Side-chain variants of a minibinder against a cupin barrel protein

A site made largely of β-strands poses a double chemical problem: a binder must satisfy exposed backbone groups while accommodating the nonpolar and charged side chains around them. The site examined here belongs to a Cupin 2 barrel domain-containing protein from Bacillota, and its partner was a 75-residue minibinder. All structures and binding effects described here were predicted by computation, and none was measured in a laboratory.

Target sequence: MKVIKNISPINPMKINDIISNSSGSIASKAICNTESTDIRFFSYAKDESISKEFQEEDSIIYIIEGELKVLYDEENEKKEVTLKEGELIALPSNLNYGIYATKDSKSFNILVK

Starting binder sequence: GKIKFEKIKNLILKQGSENIIVTYLKAKTVEEAEKEAEKVAKEKGWSEDDELLKEYEDDDGKIKYALASREPDIN

Computed backbone of the complex, before any changes:
């Protein structure tokens, strides 16, 4: 594989083969990182969060296991949206957003610019 | 080795092509955070040379501490 790593070529994998939850932690496993693309799996311990931040990229967050809240600012109001297992969301680069895990969770995050 | 310390504005969970585990600490001071980070690294079996203790601000402006660990690629 030229730019893809941490997953086996031509070998179906389950999420537990790729990334594990660690107590009190958020982990990322890098899959592809180019000038325009950042692709990672994340695991989130229950009640841990990623602080709000603007991204250079548009984001897709796909929830493979568990449940996440996307916390964001819109017109100086704090807002949130819940993502359940099997759901995905697209988040634009001009959005100040963070992520909170309501239970142990795993996601596939694709950032493109 | 000694766990290195860094003050940062935002906690970064992606950095280039690295695999990163961030462990959120309960410590309220850097001295407490250094002790907690050493305990976590020992419990997890992580080398202190691959660890970075970070001080950052949460969304409410409160000072927090986290231990960032790097993991090598598998393939």
């Amino acid at each position: 594989m030229k730019v893809i790593k941490n997953i086996s070529p031509i070998n179906p994998m389950k999420i537990n083969d790729i990334i594990s939850n660690s107590s009190g932690s958020i982990a990322s496993k890098a899959i592809c990182n180019t000038e325009s693309t950042d692709i990672r799996f994340f695991s989130y311990a229950k009640d841990e969060s990623i602080s709000k931040e603007f991204q250079e990229e548009d984001s897709i967050i796909y929830i493979i296991e568990g449940e996440l809240k996307v916390l964001y600012d819109e017109e100086n109001e704090k807002k949130e949206v819940t993502l359940k297992e099997g759901e995905l969301i697209a988040l634009p680069s001009n959005l100040n957003y963070g992520i909170y895990a309501t239970k142990d969770s795993k996601s596939f995050n694709i950032l493109v610019k | 080795g000694k766990i290195k310390f860094e003050k940062i504005k935002n906690l970064i969970l992606k950095q280039g092509s690295e695999n990163i585990i961030v462990t959120y600490l309960k410590a309220k001071t850097v001295e407490e955070a250094e002790k907690e980070a050493e305990k976590v690294a020992k419990e997890k079996g992580w080398s202190e040379d691959d660890e970075l203790l970070k001080e950052y601000e949460d969304d409410d402006g409160k000072i927090k501490y986290a231990l960032a660990s790097r993991e090598p690629d598998i393939n």

Each design was made from, and compared with, the current lead, meaning the best design up to that point. Swaps always refer to the binder, and target residues are identified as such.

The first design combined I20Y+Y24F in the binder's second strand. I20 paired its backbone with target S28, while Y24 paired with target G24, lay against target I26 and E48, and hydrogen-bonded to the backbone of target S49. It was predicted to bind better and became the current lead. Both backbone pairings persisted, and F24 gave up the S49 bond while adding contact with target S25. The hydroxyl at position 24 appeared dispensable, although neither swap could be credited separately.

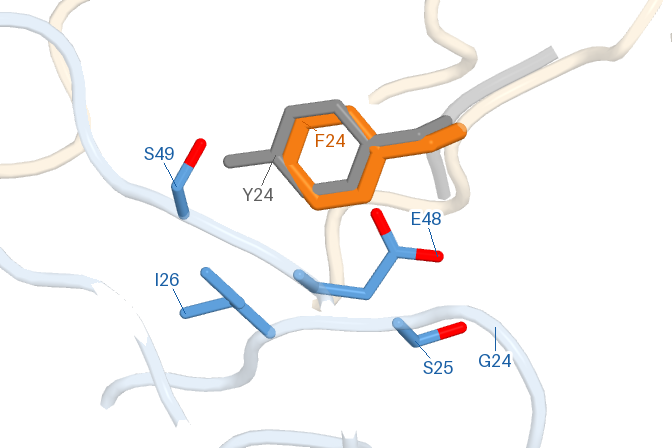
Y24F beside target G24, S25, I26, E48 and S49, with the old side chain gray, the new one orange and target residues blue. Here and below, any dashes link polar atoms that lie close in one sampled model; some don't hold up in repeat predictions, and the text doesn't count them.

In L13V+I74H, two loop residues changed: L13, which rested on target I26 and I50, and I74, whose backbone bonded to target N6. Predicted binding was about the same, and the lead was kept. V13 retained both nonpolar contacts and added a backbone bond to target S28, while H74 kept the N6 bond. Preserving these interactions probably explained the tolerance.

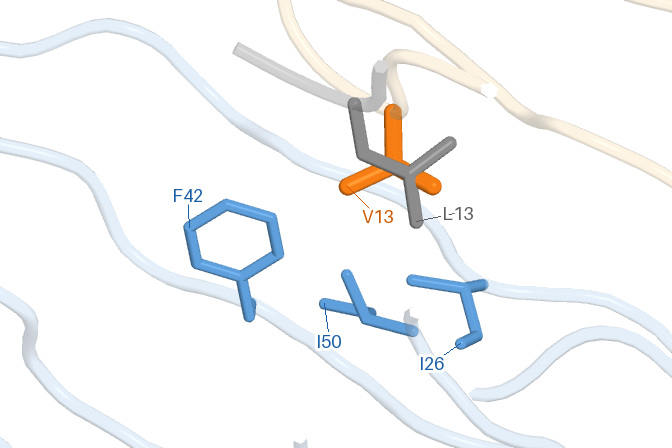
L13V with target I26, F42 and I50.

I12G removed a loop side chain that only grazed target E53. This design was predicted to bind better, and the swap was carried forward. The G12 backbone now bonded to E53, and binder N10 and K14 also engaged that residue, although K14 lost its salt bridge to target E57. Glycine's conformational freedom may have let the loop settle differently against the target.

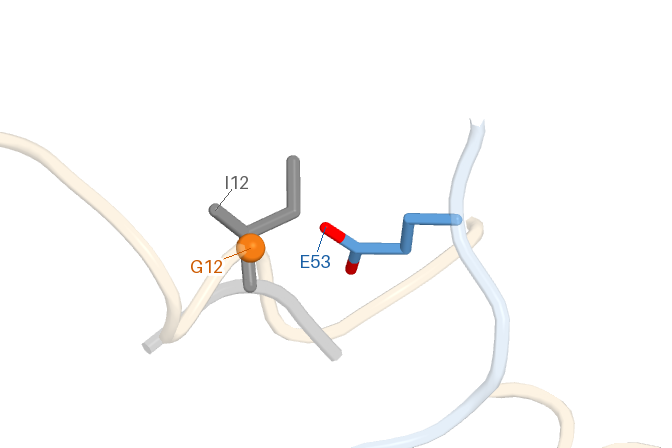
I12G next to target E53.

G12H placed a side chain on that glycine, whose contact had been the backbone bond to target E53. The result was predicted to bind worse. H12 touched and hydrogen-bonded to E53 itself, but the contacts that binder N10 and K14 had recently gained disappeared. Bulk here seemed to disturb the neighboring loop residues.

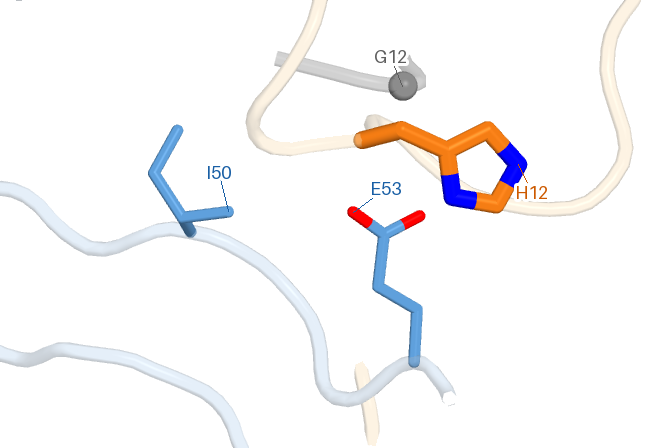
G12H with target I50 and E53.

G16F replaced another loop glycine, one whose backbone bonded to target N33, D38 and R40. Predicted to bind far better, this design became the current lead. In a shifted pose, the ring lay against target I26, S28, F42 and I50, and its backbone bonded to target S28 and R40. Binder L11 also gained backbone pairing with target S51, and binder N10 bonded to target K52. The ring probably covered a largely nonpolar patch that glycine could not fill.

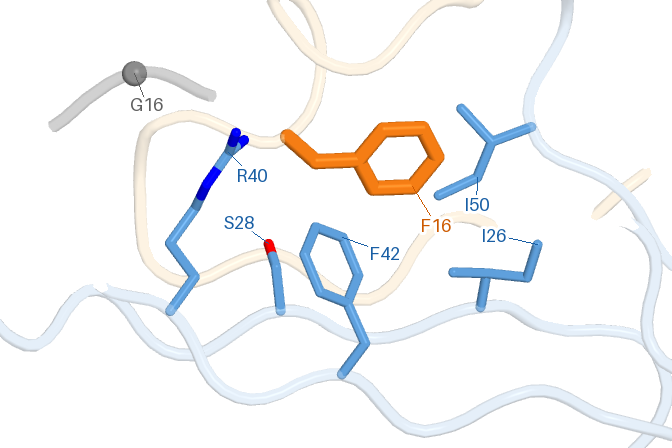
G16F among target I26, S28, R40, F42 and I50, with the old binder laid onto the new pose.

Next came L13F+N19D. By then binder L13 contacted target F42, I50, Q55 and Y97, and binder N19 hydrogen-bonded to target N6 and the backbone of target A30. The pair was predicted to bind far worse. F13 reached target I99 but lost target Q55 and a backbone bond to target R40. D19 kept its bonds, yet binder D73 lost its hold on target K5 and N6. Either crowding by the ring or the new negative charge could have been responsible.

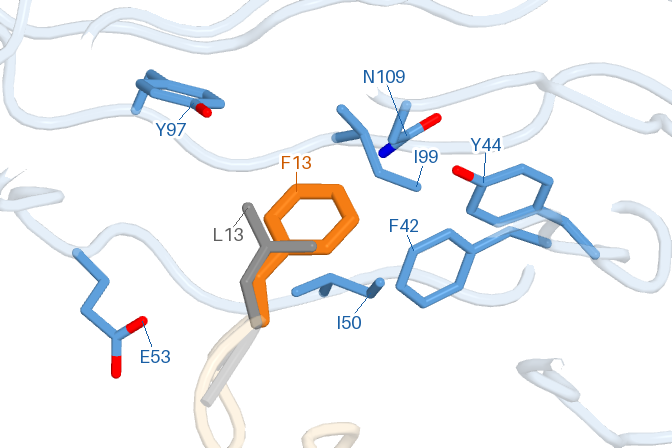
L13F with target F42, Y44, I50, E53, Y97, I99 and N109.

F16I put a branched aliphatic side chain in place of the ring lying on target I26, S28, F42 and I50. Binding was predicted to be far worse. I16 still touched the nonpolar residues but no longer reached S28, and binder E18 and Y20 each lost a bond to that serine. Hydrophobicity alone was apparently insufficient without the ring's size and shape.

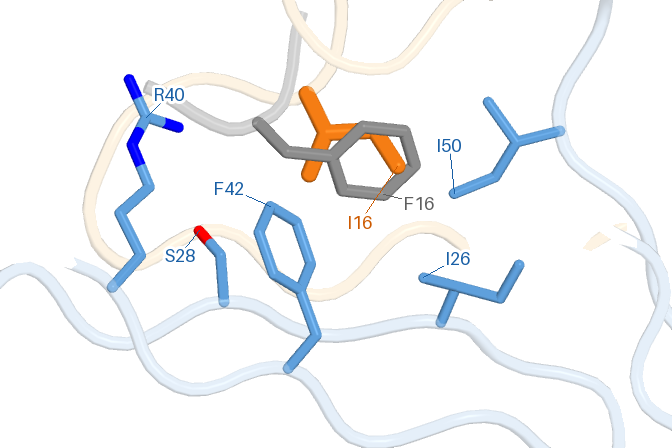
F16I with target I26, S28, R40, F42 and I50.

G12I+T23I altered the glycine that skirted target I50, S51 and E53, together with the strand threonine that hydrogen-bonded to target S25. This combination was predicted to bind far worse. I12 made no lasting contact, I23 lacked the hydroxyl for the S25 bond, and binder L13 lost its backbone bonds to target R40 and E53. Both a distorted loop and the missing polar contact were plausible causes.

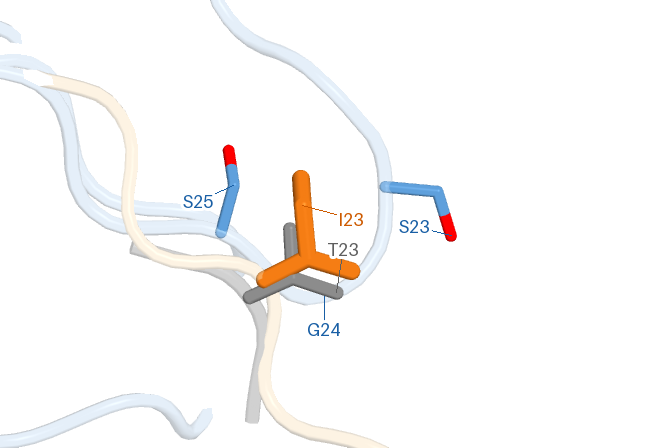
T23I beside target S23, G24 and S25.

L11N changed a loop residue that met the target through backbone pairing with target S51. The design was predicted to bind far worse. N11 still made a backbone bond to S51, but the original pairing was gone, and binder N10, L13 and F16 each lost a contact. Leucine may have helped to shape the loop even though its side chain did not rest on the target.

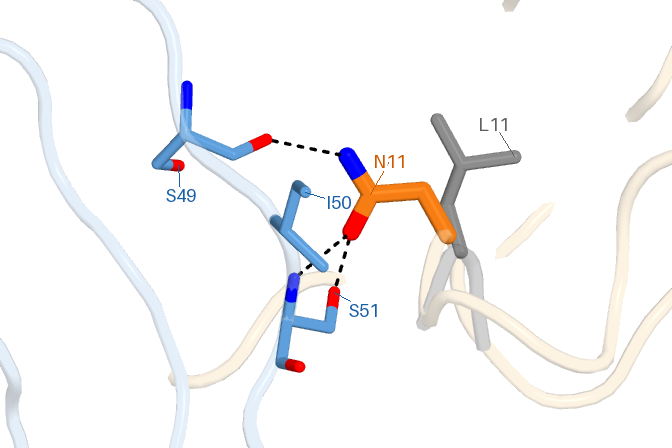
L11N near target S49, I50 and S51.

F24L exchanged the strand's ring, which lay on target S25, I26 and E48, for a smaller side chain. The prediction was for worse binding. L24 kept the same neighbors and the pairing with target G24, so the contacts did not explain the difference. A flat ring may simply have covered this surface more fully.

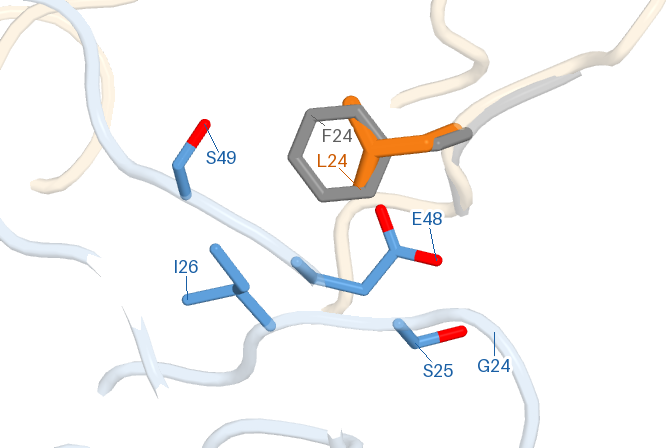
F24L with target G24, S25, I26, E48 and S49.

L52V shortened a residue in the binder's third strand that had no persistent target contact. Predicted binding was essentially unchanged, and the swap was not kept. V52 likewise stayed clear of the target, consistent with a position outside the interface.

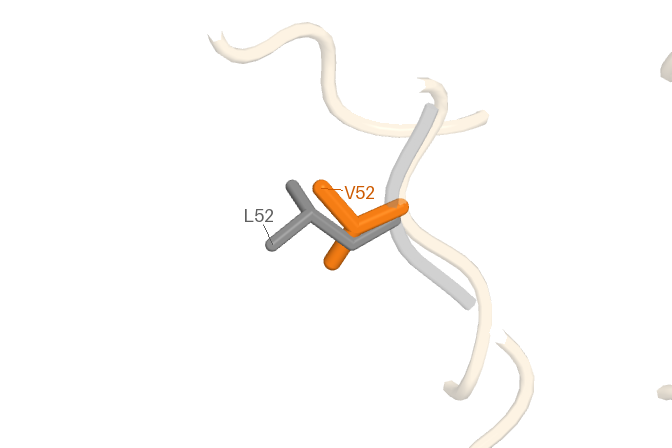
L52V, with no target residue close enough to be drawn.

F16V+D59T changed both the ring on target I26, S28, F42 and I50 and a loop aspartate that touched target S51 and K52 and bonded to the latter's backbone. The design was predicted to bind far worse. V16 kept the nonpolar contacts but lost the backbone bond to target R40, while T59 only brushed K52. Valine was probably too small for the patch, though the effects of the two swaps could not be separated.

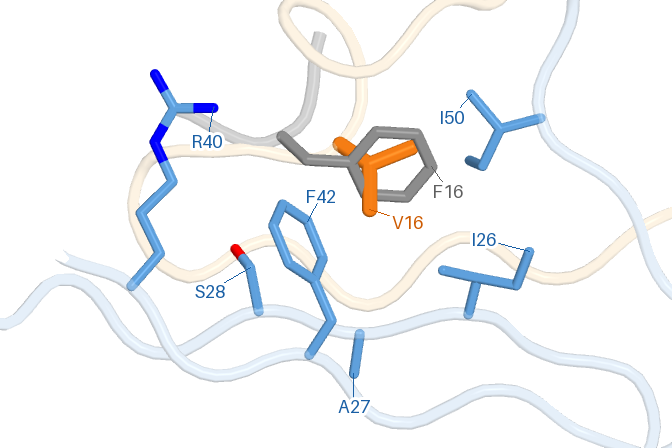
F16V with target I26, A27, S28, R40, F42 and I50.

Near the binder's C-terminus, D73W replaced an aspartate that formed a salt bridge with target K5 and a hydrogen bond with target N6. Far worse binding was predicted. W73 made only glancing contact with target A27 and S28, and binder I74 lost a bond to N6. The tail seemed to depend on a polar attachment that tryptophan could not reproduce, and a new salt bridge from binder E18 to K5 did not compensate.

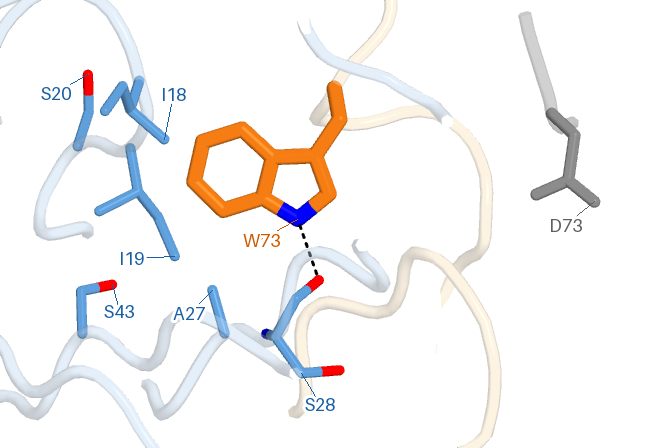
D73W with target I18, I19, S20, A27, S28 and S43, the old binder laid onto the new pose.

F16Q+D59W placed an amide where the ring met the target's nonpolar patch, and an indole where the aspartate met target S51 and K52. It was predicted to bind far worse. Q16 retained only a backbone bond to target R40, W59 touched only S51, and binder L11 lost its backbone pairing. Uncovering the patch was a likely cause, with a possible contribution from position 59.

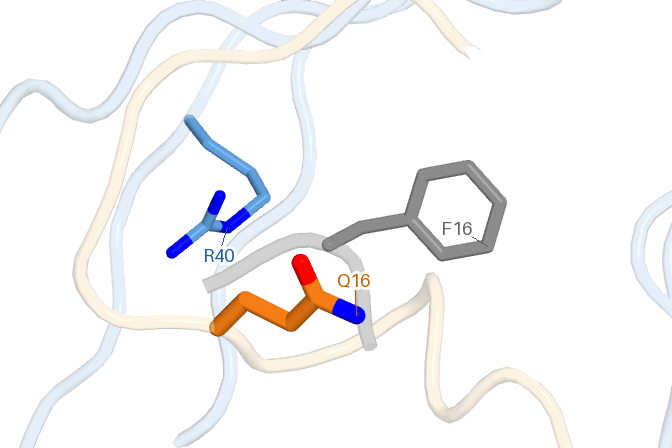
F16Q near target R40, with the old binder laid onto the new pose.

S47D introduced a negative charge at a loop position without stable target contact. The design was predicted to bind about as well as the current lead, which was retained. D47 also found no target partner, which probably explained the neutral result.

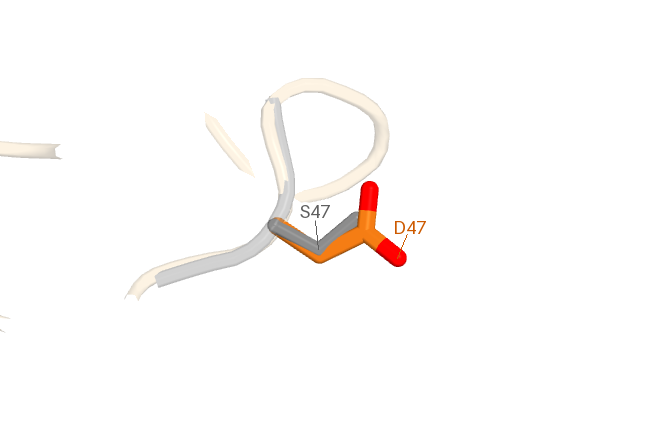
S47D, with no target residue near enough to be shown.

F16Q was then made alone, again replacing the ring that contacted target I26, S28, F42 and I50. This single swap was predicted to bind far worse. Q16 kept only its backbone bond to target R40, binder L13 left target F42, and binder L11 no longer paired with target S51. Glutamine was thus enough for a large predicted loss with binder D59 intact, suggesting that the ring also organized the surrounding loop.

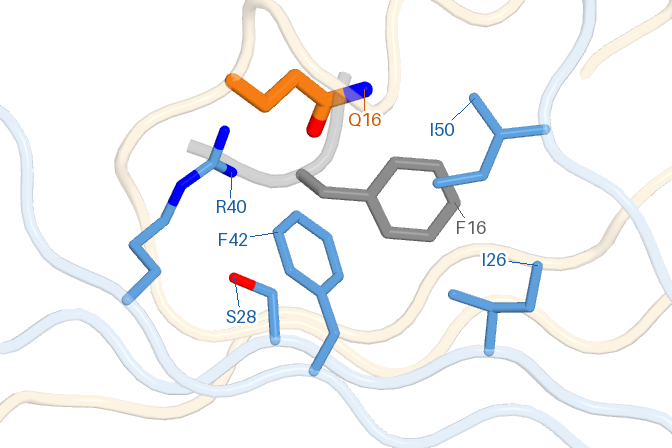
F16Q with target I26, S28, R40, F42 and I50.

I74P changed a tail residue that held target N6 through backbone hydrogen bonds. The variant was predicted to bind far worse. P74 had no sustained contact, and neighboring binder D73 lost its salt bridge to target K5. Proline lacks an amide hydrogen and restricts the backbone, either of which could have prevented the tail from docking.

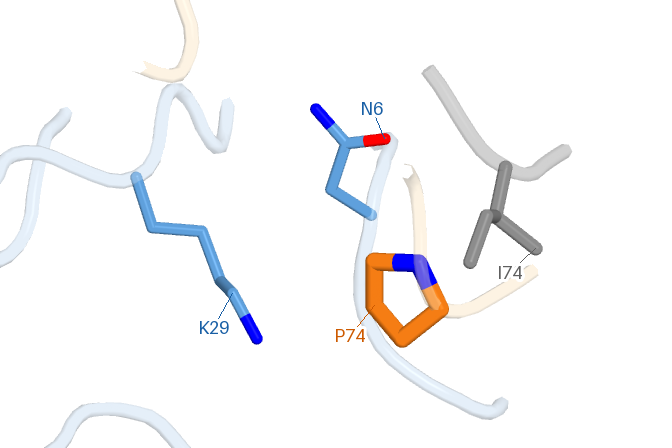
I74P with target N6 and K29, the old binder laid onto the new pose.

K14R+I74N altered the loop lysine that leaned on target E53 and bonded to it through the backbone, along with the isoleucine paired with target N6. Predicted binding remained about the same, so the lead stood. R14 added a salt bridge to E53 and a bond to the backbone of target F54, perhaps offset by the cost of shedding water. N74 preserved the N6 bonds, suggesting that the backbone mattered most there.

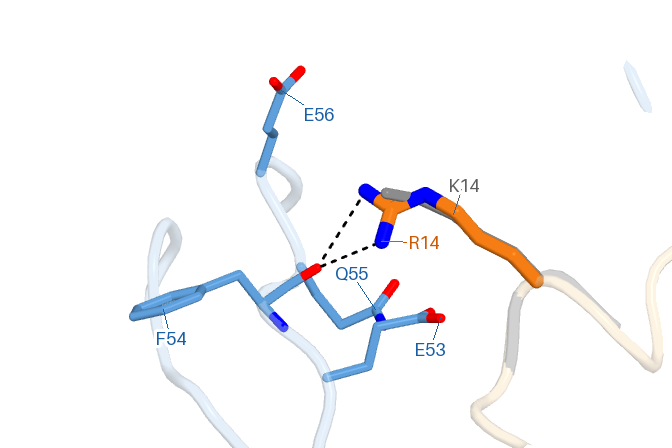
K14R with target E53, F54, Q55 and E56.

The best design overall carried I12G+G16F+I20Y+Y24F. It was predicted to bind far better than the start, and its interface was modelled with confidence.

Its sequence was: GKIKFEKIKNLGLKQFSENYIVTFLKAKTVEEAEKEAEKVAKEKGWSEDDELLKEYEDDDGKIKYALASREPDIN

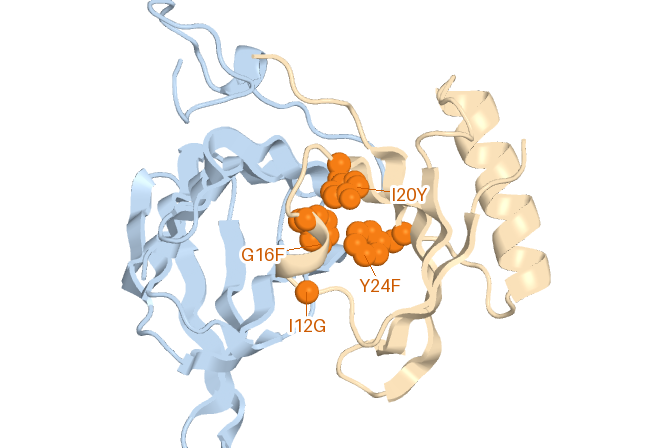
The whole final complex, with the target pale blue, the binder pale orange and side chains that differ from the start as orange spheres.

Taken together, the predictions favored a binder strand whose positions 20, 22 and 24 paired with target S28, I26 and G24, preceded by a loop covering the patch formed by target I26, F42 and I50. The clearest preference was for phenylalanine at binder position 16, where glycine, isoleucine and glutamine were each predicted to bind far worse. The same loop favored leucine at 11 and glycine at 12, and position 24 favored phenylalanine over leucine. Binder L13, N19, T23 and D59 also made interface contacts, but they were changed only in paired swaps, so their individual requirements remained uncertain.

At the binder's tail, the predictions favored aspartate at 73 facing target K5 and N6, and a residue at 74 with its backbone free to bond to N6. They argued against tryptophan at 73, proline at 74, bulk at 12 and asparagine at 11, and were indifferent to the swaps tried at 47 and 52, outside the interface.